Designing a nanobody against a cupin domain-containing protein

Target, a cupin domain-containing protein from Actinomycetes: MQITRSSVATVKGPADWFTGDVYIDAVAAAPDPSRVSANLVHFMPGARTHWHRHPLSQTVFVTEGVGLCQRRGGPVEVIRPGDRVLFEAYEEHWHGAAPDRLMVHLAINEGDEHHAVVHWGEPVTDDEYRAEPAG

Starting nanobody, numbered sequentially rather than by an antibody scheme: QVQLVESGGGLVQPGGSLRLSCAASGFTFGLYNMNWYRQVPGQGLEWVTSINVLGLTYYADSVKGRFTVSRDNPKSTVSLQMNSLKPEDTGVYYCMARPFIFRDDKHWGQGTQVTVSS

All structures and outcomes here are computed predictions, and none has been checked by experiment.

1. Q: What does Leu56→Gln in the binder's CDR2 do? A: It scores above the starting design and becomes the baseline. Either side chain rests against target Gln2, while binder Ile101 and Arg103 lose their contacts with target Asn39 and Trp17. A polar neighbor may suit Gln2 better, but the contacts do not explain the gain.

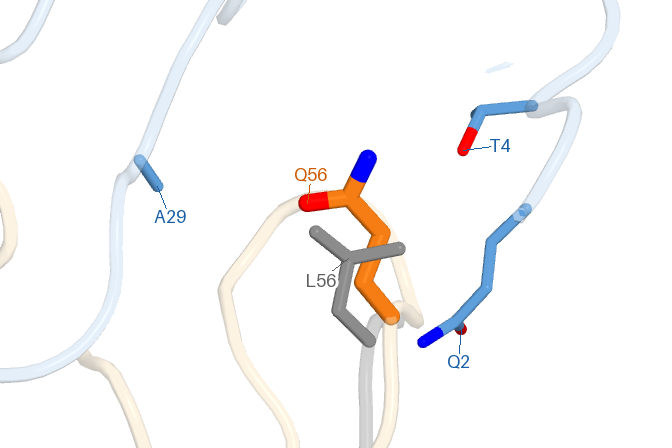
Leu56→Gln, with the old side chain gray, the new one orange, and target Gln2, Thr4 and Ala29 blue. In every panel, a dashed line is a polar contact in that particular model; the text goes by what most predictions agree on, which may be fewer bonds.

2. Q: How does Thr28→Ser + Thr57→Ala + Phe100→Arg, one change per CDR, fare? A: It scores below the baseline. Phe100 had covered target Ala26, Ala29, Ser37 and Asn39, an uncharged patch that may suit arginine poorly. The candidate cannot be placed reliably on the target, so its contacts are unknown.

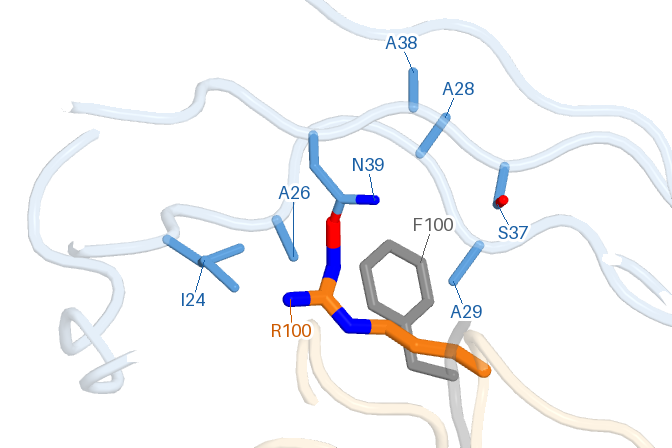
Phe100→Arg near target Ala26, Ala29, Ser37 and Asn39.

3. Q: What follows from Leu54→Met + Gln56→His in CDR2? A: The pair is expected to hurt. Met54 still lies along target Ala26, Val27 and Ala28, but loses leucine's packing and backbone hydrogen bond with target Thr4. His56 makes its own hydrogen bond to Thr4, apparently too little to compensate.

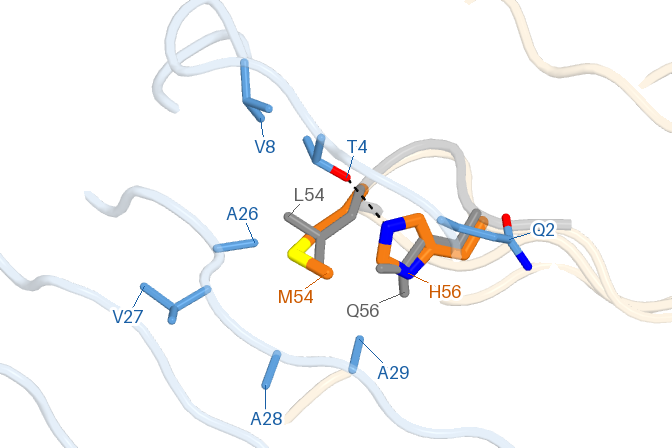
Leu54→Met + Gln56→His beside target Gln2, Thr4 and Ala26 to Ala28.

4. Q: What about Phe100→Val + Ile101→Gln in CDR3? A: The candidate scores about level with the baseline, which stays. The small valine only grazes the target, whereas Gln101 improves on isoleucine's light contact, hydrogen-bonding to target Asn39 and touching Asn109. Loss and gain may cancel.

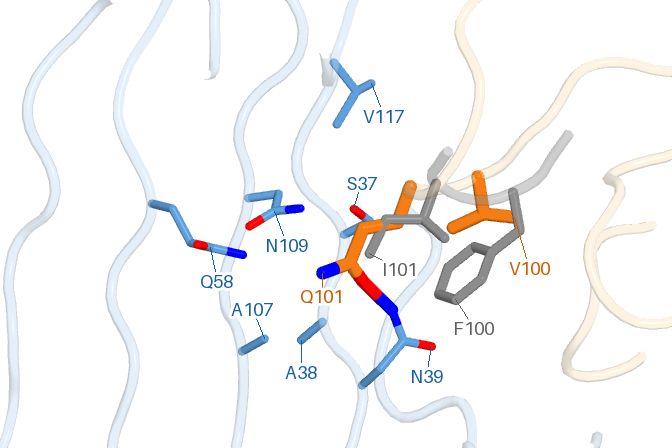
Phe100→Val + Ile101→Gln with target Ser37, Asn39 and Asn109.

5. Q: How does Gly30→Ala + Asn52→Gln + Tyr58→Ser compare? A: It is predicted to destabilize the complex. Ala30 settles against target Val11, but the longer Gln52 trades a hydrogen bond to the target's Ala29 backbone for contact with Pro31. Ser58 loses tyrosine's hold on that proline. The CDR2 losses probably outweigh the CDR1 gain.

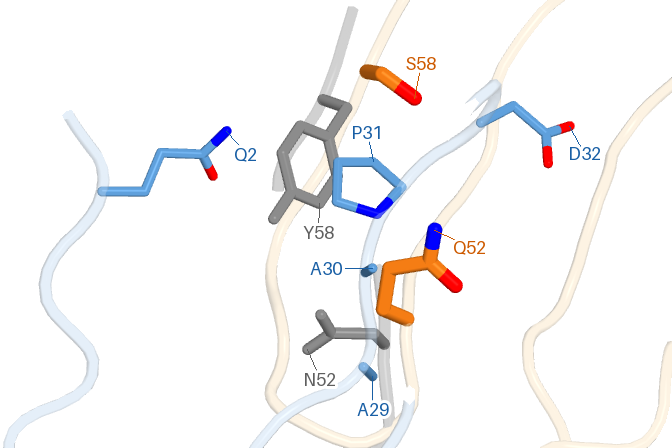
Asn52→Gln + Tyr58→Ser near target Ala29 and Pro31.

6. Q: What is the effect of Asn52→Gly + Asp104→Trp? A: It scores far below the baseline. Glycine removes the amide that bonded to target Ala29, and tryptophan adds bulk where Asp104 only brushed target His114. With no dependable model of this complex, neither change can be singled out.

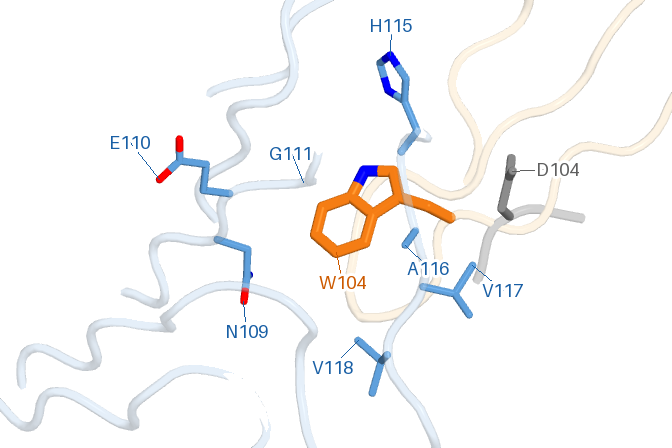
Asp104→Trp near target Asn109, His115 and Val117.

7. Q: Where does Gly30→Pro + Phe100→Trp land? A: It roughly ties with the baseline and is not kept. Trp100 covers the same patch as phenylalanine and adds a hydrogen bond to the target's Ala28 backbone. Perhaps offsetting this, binder Val53 and Gln56 let go of target Ala26 and Gln2. Pro30 makes no lasting contact.

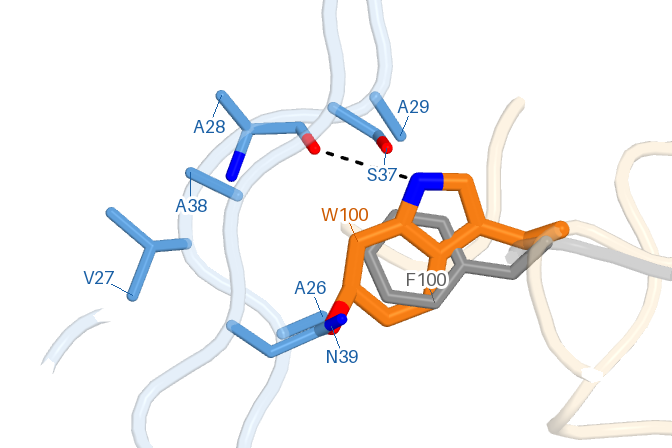
Phe100→Trp with target Ala26, Ala28, Ser37 and Asn39.

8. Q: What does Leu31→Phe + Phe100→Tyr do? A: The pair is predicted to stabilize the complex and becomes the baseline. In CDR1, Phe31 keeps target Val11 and Pro14 and extends to the hydrophobic Ile24. Tyr100 retains the ring's packing, and its hydroxyl allows a hydrogen bond to target Asn39. Either change, or both, could account for the gain.

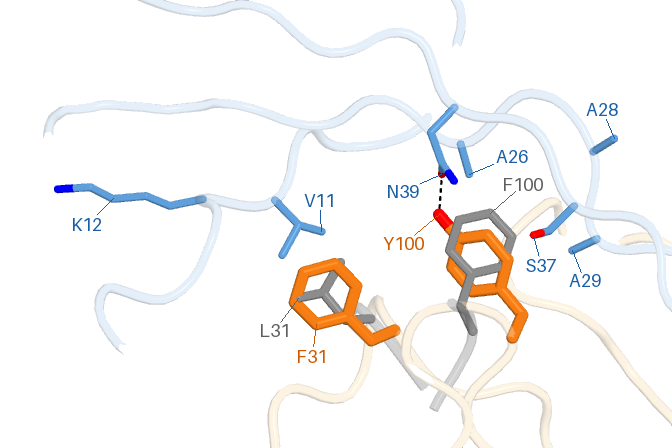
Leu31→Phe + Phe100→Tyr with target Val11, Ala26 and Asn39.

9. Q: How does Ser50→Thr + Arg103→Leu fare? A: Little change is expected, and the baseline stands. Two previously unengaged positions now reach the target, Thr50 at Pro31 and Leu103 at Trp17, while binder Tyr100 slips off target Ala26. Extra contacts need not improve a prediction.

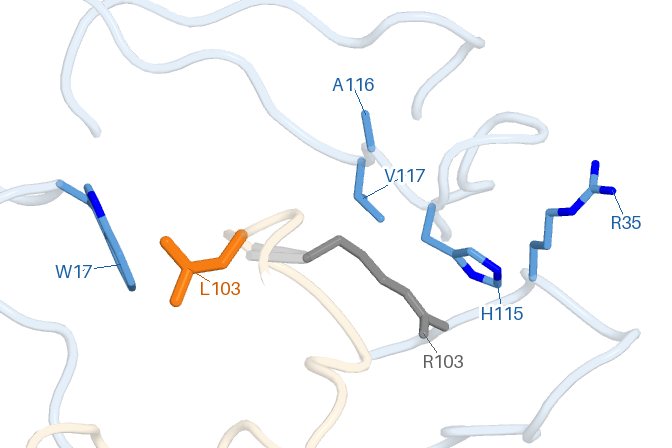
Arg103→Leu near target Trp17, Arg35 and His115.

10. Q: What happens with Phe102→Gln in CDR3? A: It scores about the same and is set aside. Phenylalanine lay against target Trp17, Phe18 and Trp120, whereas glutamine only skims that area. Binder Phe31 and Ile101 pick up target Trp17, which may make up for the missing ring.

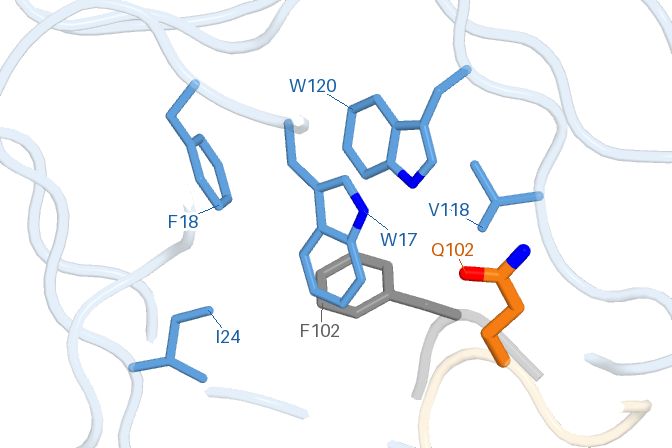
Phe102→Gln beside target Trp17, Phe18 and Trp120.

11. Q: What comes of Gly30→Arg + Thr57→Asp + Tyr100→His? A: Together they are expected to hurt. Asp57 adds a hydrogen bond to target Gln2, and His100 keeps the one to target Asn39 but no longer covers Ser37. Arg30 hardly engages, and neighboring Phe31 loses target Pro14 and Ile24. Reduced packing is a plausible cause.

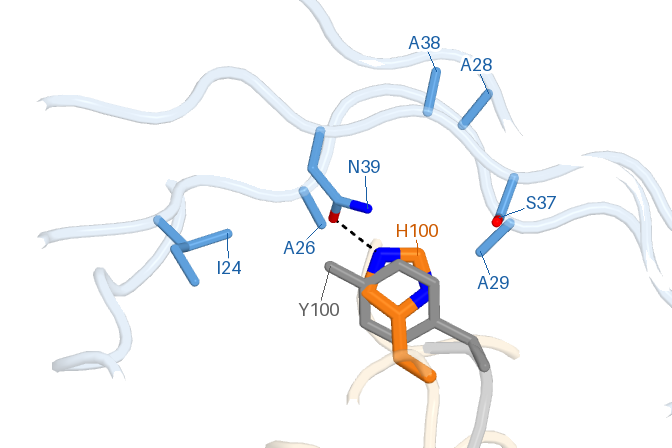
Tyr100→His with target Ala26, Ser37 and Asn39.

12. Q: How does Thr57→Arg + Tyr100→Arg compare? A: It is predicted to destabilize the complex severely. Position 57 keeps its backbone hydrogen bond to target Gln2. Arg100 bonds to the target's Ile24 backbone but abandons Ala29, Ser37 and Asn39, suggesting that a flexible, charged chain replaces this ring poorly. Binder Leu54 also loses its packing against target Thr4.

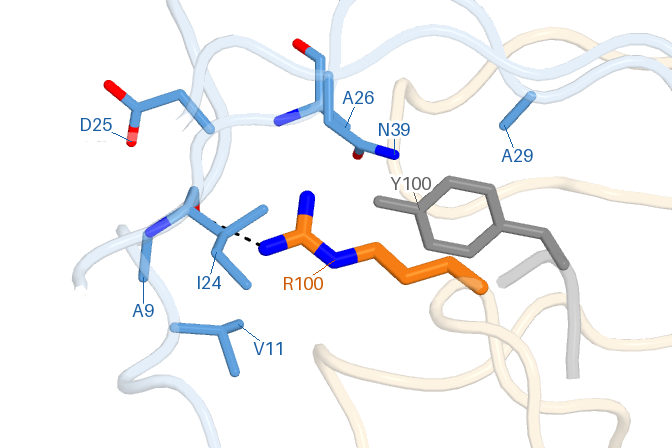
Tyr100→Arg near target Ile24, Ala26 and Asn39.

13. Q: What about Pro99→His + Phe102→Gln + Asp105→Glu, all in CDR3? A: This candidate scores above the baseline and replaces it. His99 reaches target Trp17, which proline did not, and Gln102 exchanges aromatic packing for hydrogen bonds to target Trp120 and the Val118 backbone. Position 105 stays unengaged. Since Phe102→Gln alone was neutral, removing the proline may let the loop settle differently.

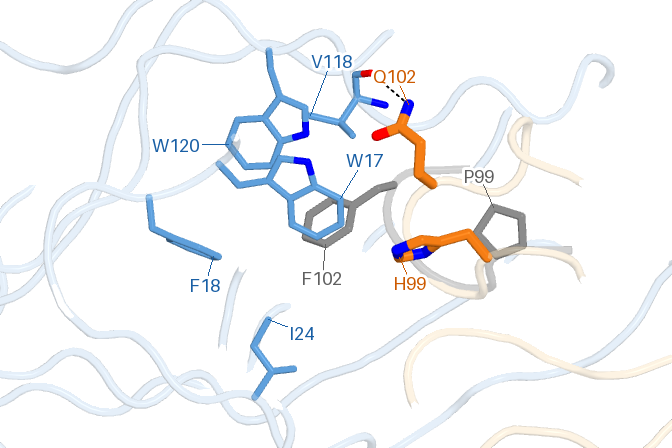
Pro99→His + Phe102→Gln with target Trp17, Val118 and Trp120.

14. Q: What does Arg103→Asn do? A: The change is expected to hurt. In the current baseline, Arg103 forms a salt bridge with target Asp32, hydrogen-bonds to Ser34 and His115, and lies against Arg35, His115 and Val117. Asparagine, probably too short, keeps only the His115 bond. Binder Gln102 and Asp104 also lose hydrogen bonds to the target's backbone.

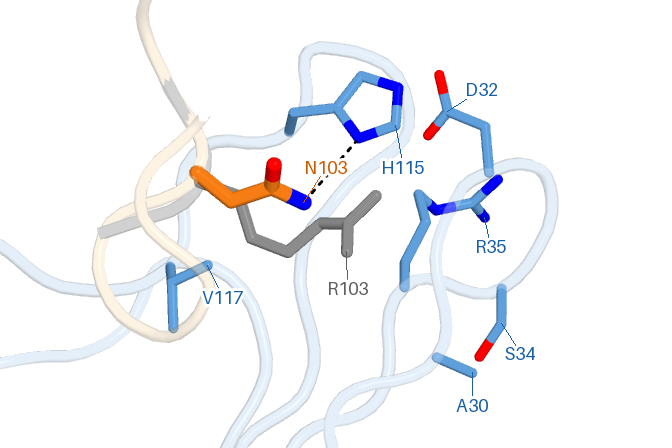
Arg103→Asn near target Asp32, Arg35, His115 and Val117.

15. Q: Where does Gly30→Glu + Arg103→Leu land? A: It is expected to help, and both changes are carried forward. Glu30 rests on target Val11, which glycine scarcely reached. Leu103 gives up arginine's salt bridge and hydrogen bonds but stays against target Arg35, His115 and Val117. Alongside the asparagine result, this suggests that packing matters more than charge here, though Glu30 may supply the gain.

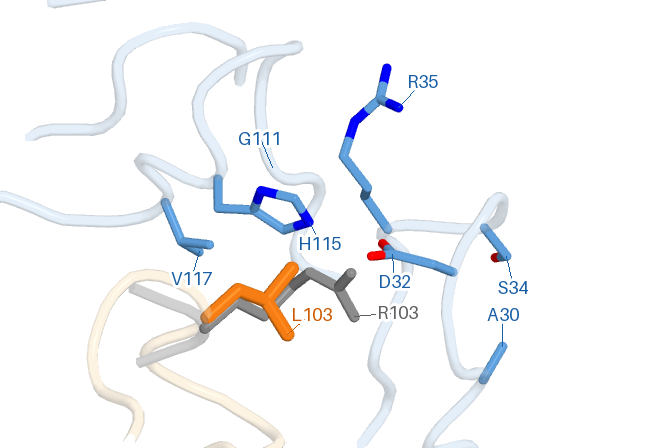
Arg103→Leu with target Asp32, Arg35, His115 and Val117.

16. Q: What follows from Glu30→Lys + Tyr100→Ala? A: The pair scores below the baseline. Lys30 keeps target Val11 and adds a hydrogen bond to the Thr10 backbone. Ala100 forfeits tyrosine's packing and its bond to target Asn39, which seems the likelier cause.

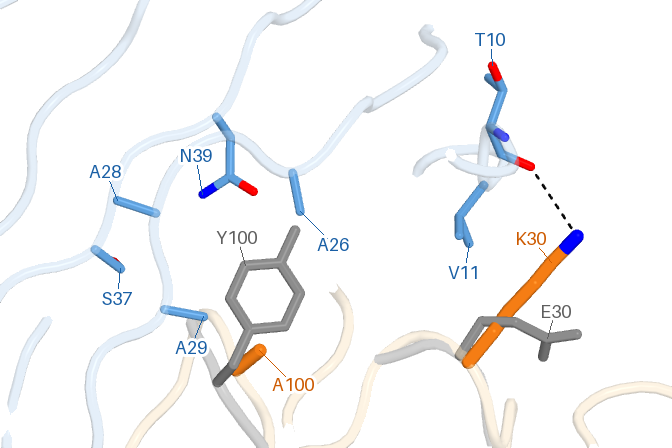
Glu30→Lys + Tyr100→Ala near target Thr10, Val11, Ser37 and Asn39.

17. Q: How does Tyr100→Leu + Leu103→Tyr fare? A: It scores far below the baseline. Tyr103 preserves leucine's contacts and bonds to the backbone of target Val36 and Ser37, but Leu100 holds only target Ala29. Binder Glu30 and Asn33 also lose target Val11 and Ala29. A ring at 103 apparently cannot replace the one at 100.

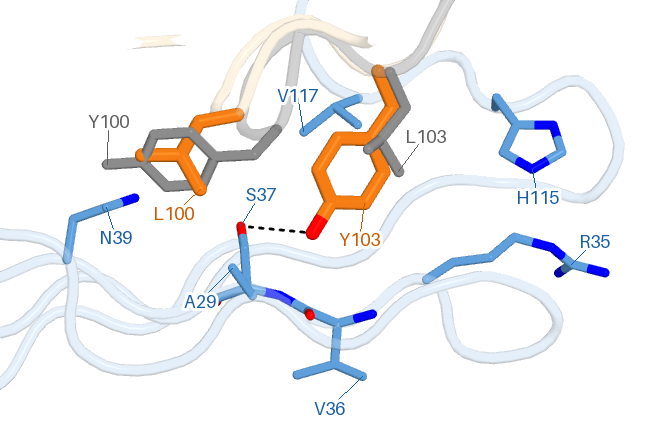
Tyr100→Leu + Leu103→Tyr with target Ala29, Val36, Ser37 and Asn39.

The best design is candidate 15, which scores far above the start and has a confidently predicted interface. It carries Gly30→Glu + Leu31→Phe + Leu56→Gln + Pro99→His + Phe100→Tyr + Phe102→Gln + Arg103→Leu + Asp105→Glu.

Final sequence: QVQLVESGGGLVQPGGSLRLSCAASGFTFEFYNMNWYRQVPGQGLEWVTSINVLGQTYYADSVKGRFTVSRDNPKSTVSLQMNSLKPEDTGVYYCMARHYIQLDEKHWGQGTQVTVSS

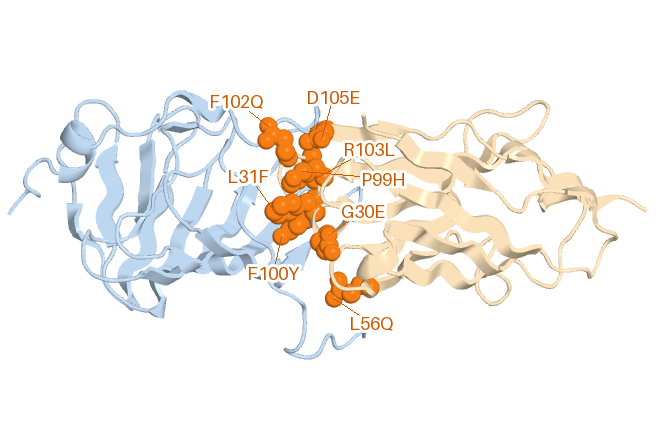
The final complex, with the target pale blue, the binder pale orange and the changed side chains as orange spheres.

The predictions favor an uncharged aromatic ring at binder position 100, ideally tyrosine, covering target Ala26, Ala29 and Ser37 and bonding to Asn39, although this position was never changed alone. Elsewhere in CDR3 they favor His99 on target Trp17 together with a polar Gln102 at target Val118 and Trp120, and a side chain at 103 that can lie against target Arg35, His115 and Val117, with no salt bridge required.

In CDR1, the favored pair is Glu30 and a hydrophobic Phe31 around target Val11. In CDR2, the predictions favor keeping Asn52 bonded to target Ala29, Leu54 at target Thr4, Gln56 and the Thr57 backbone at target Gln2, and Tyr58 on target Pro31. They argue against asparagine at 103 and, from combined changes only, against replacing Asn52 or Leu54 or putting arginine, histidine, alanine or leucine at 100.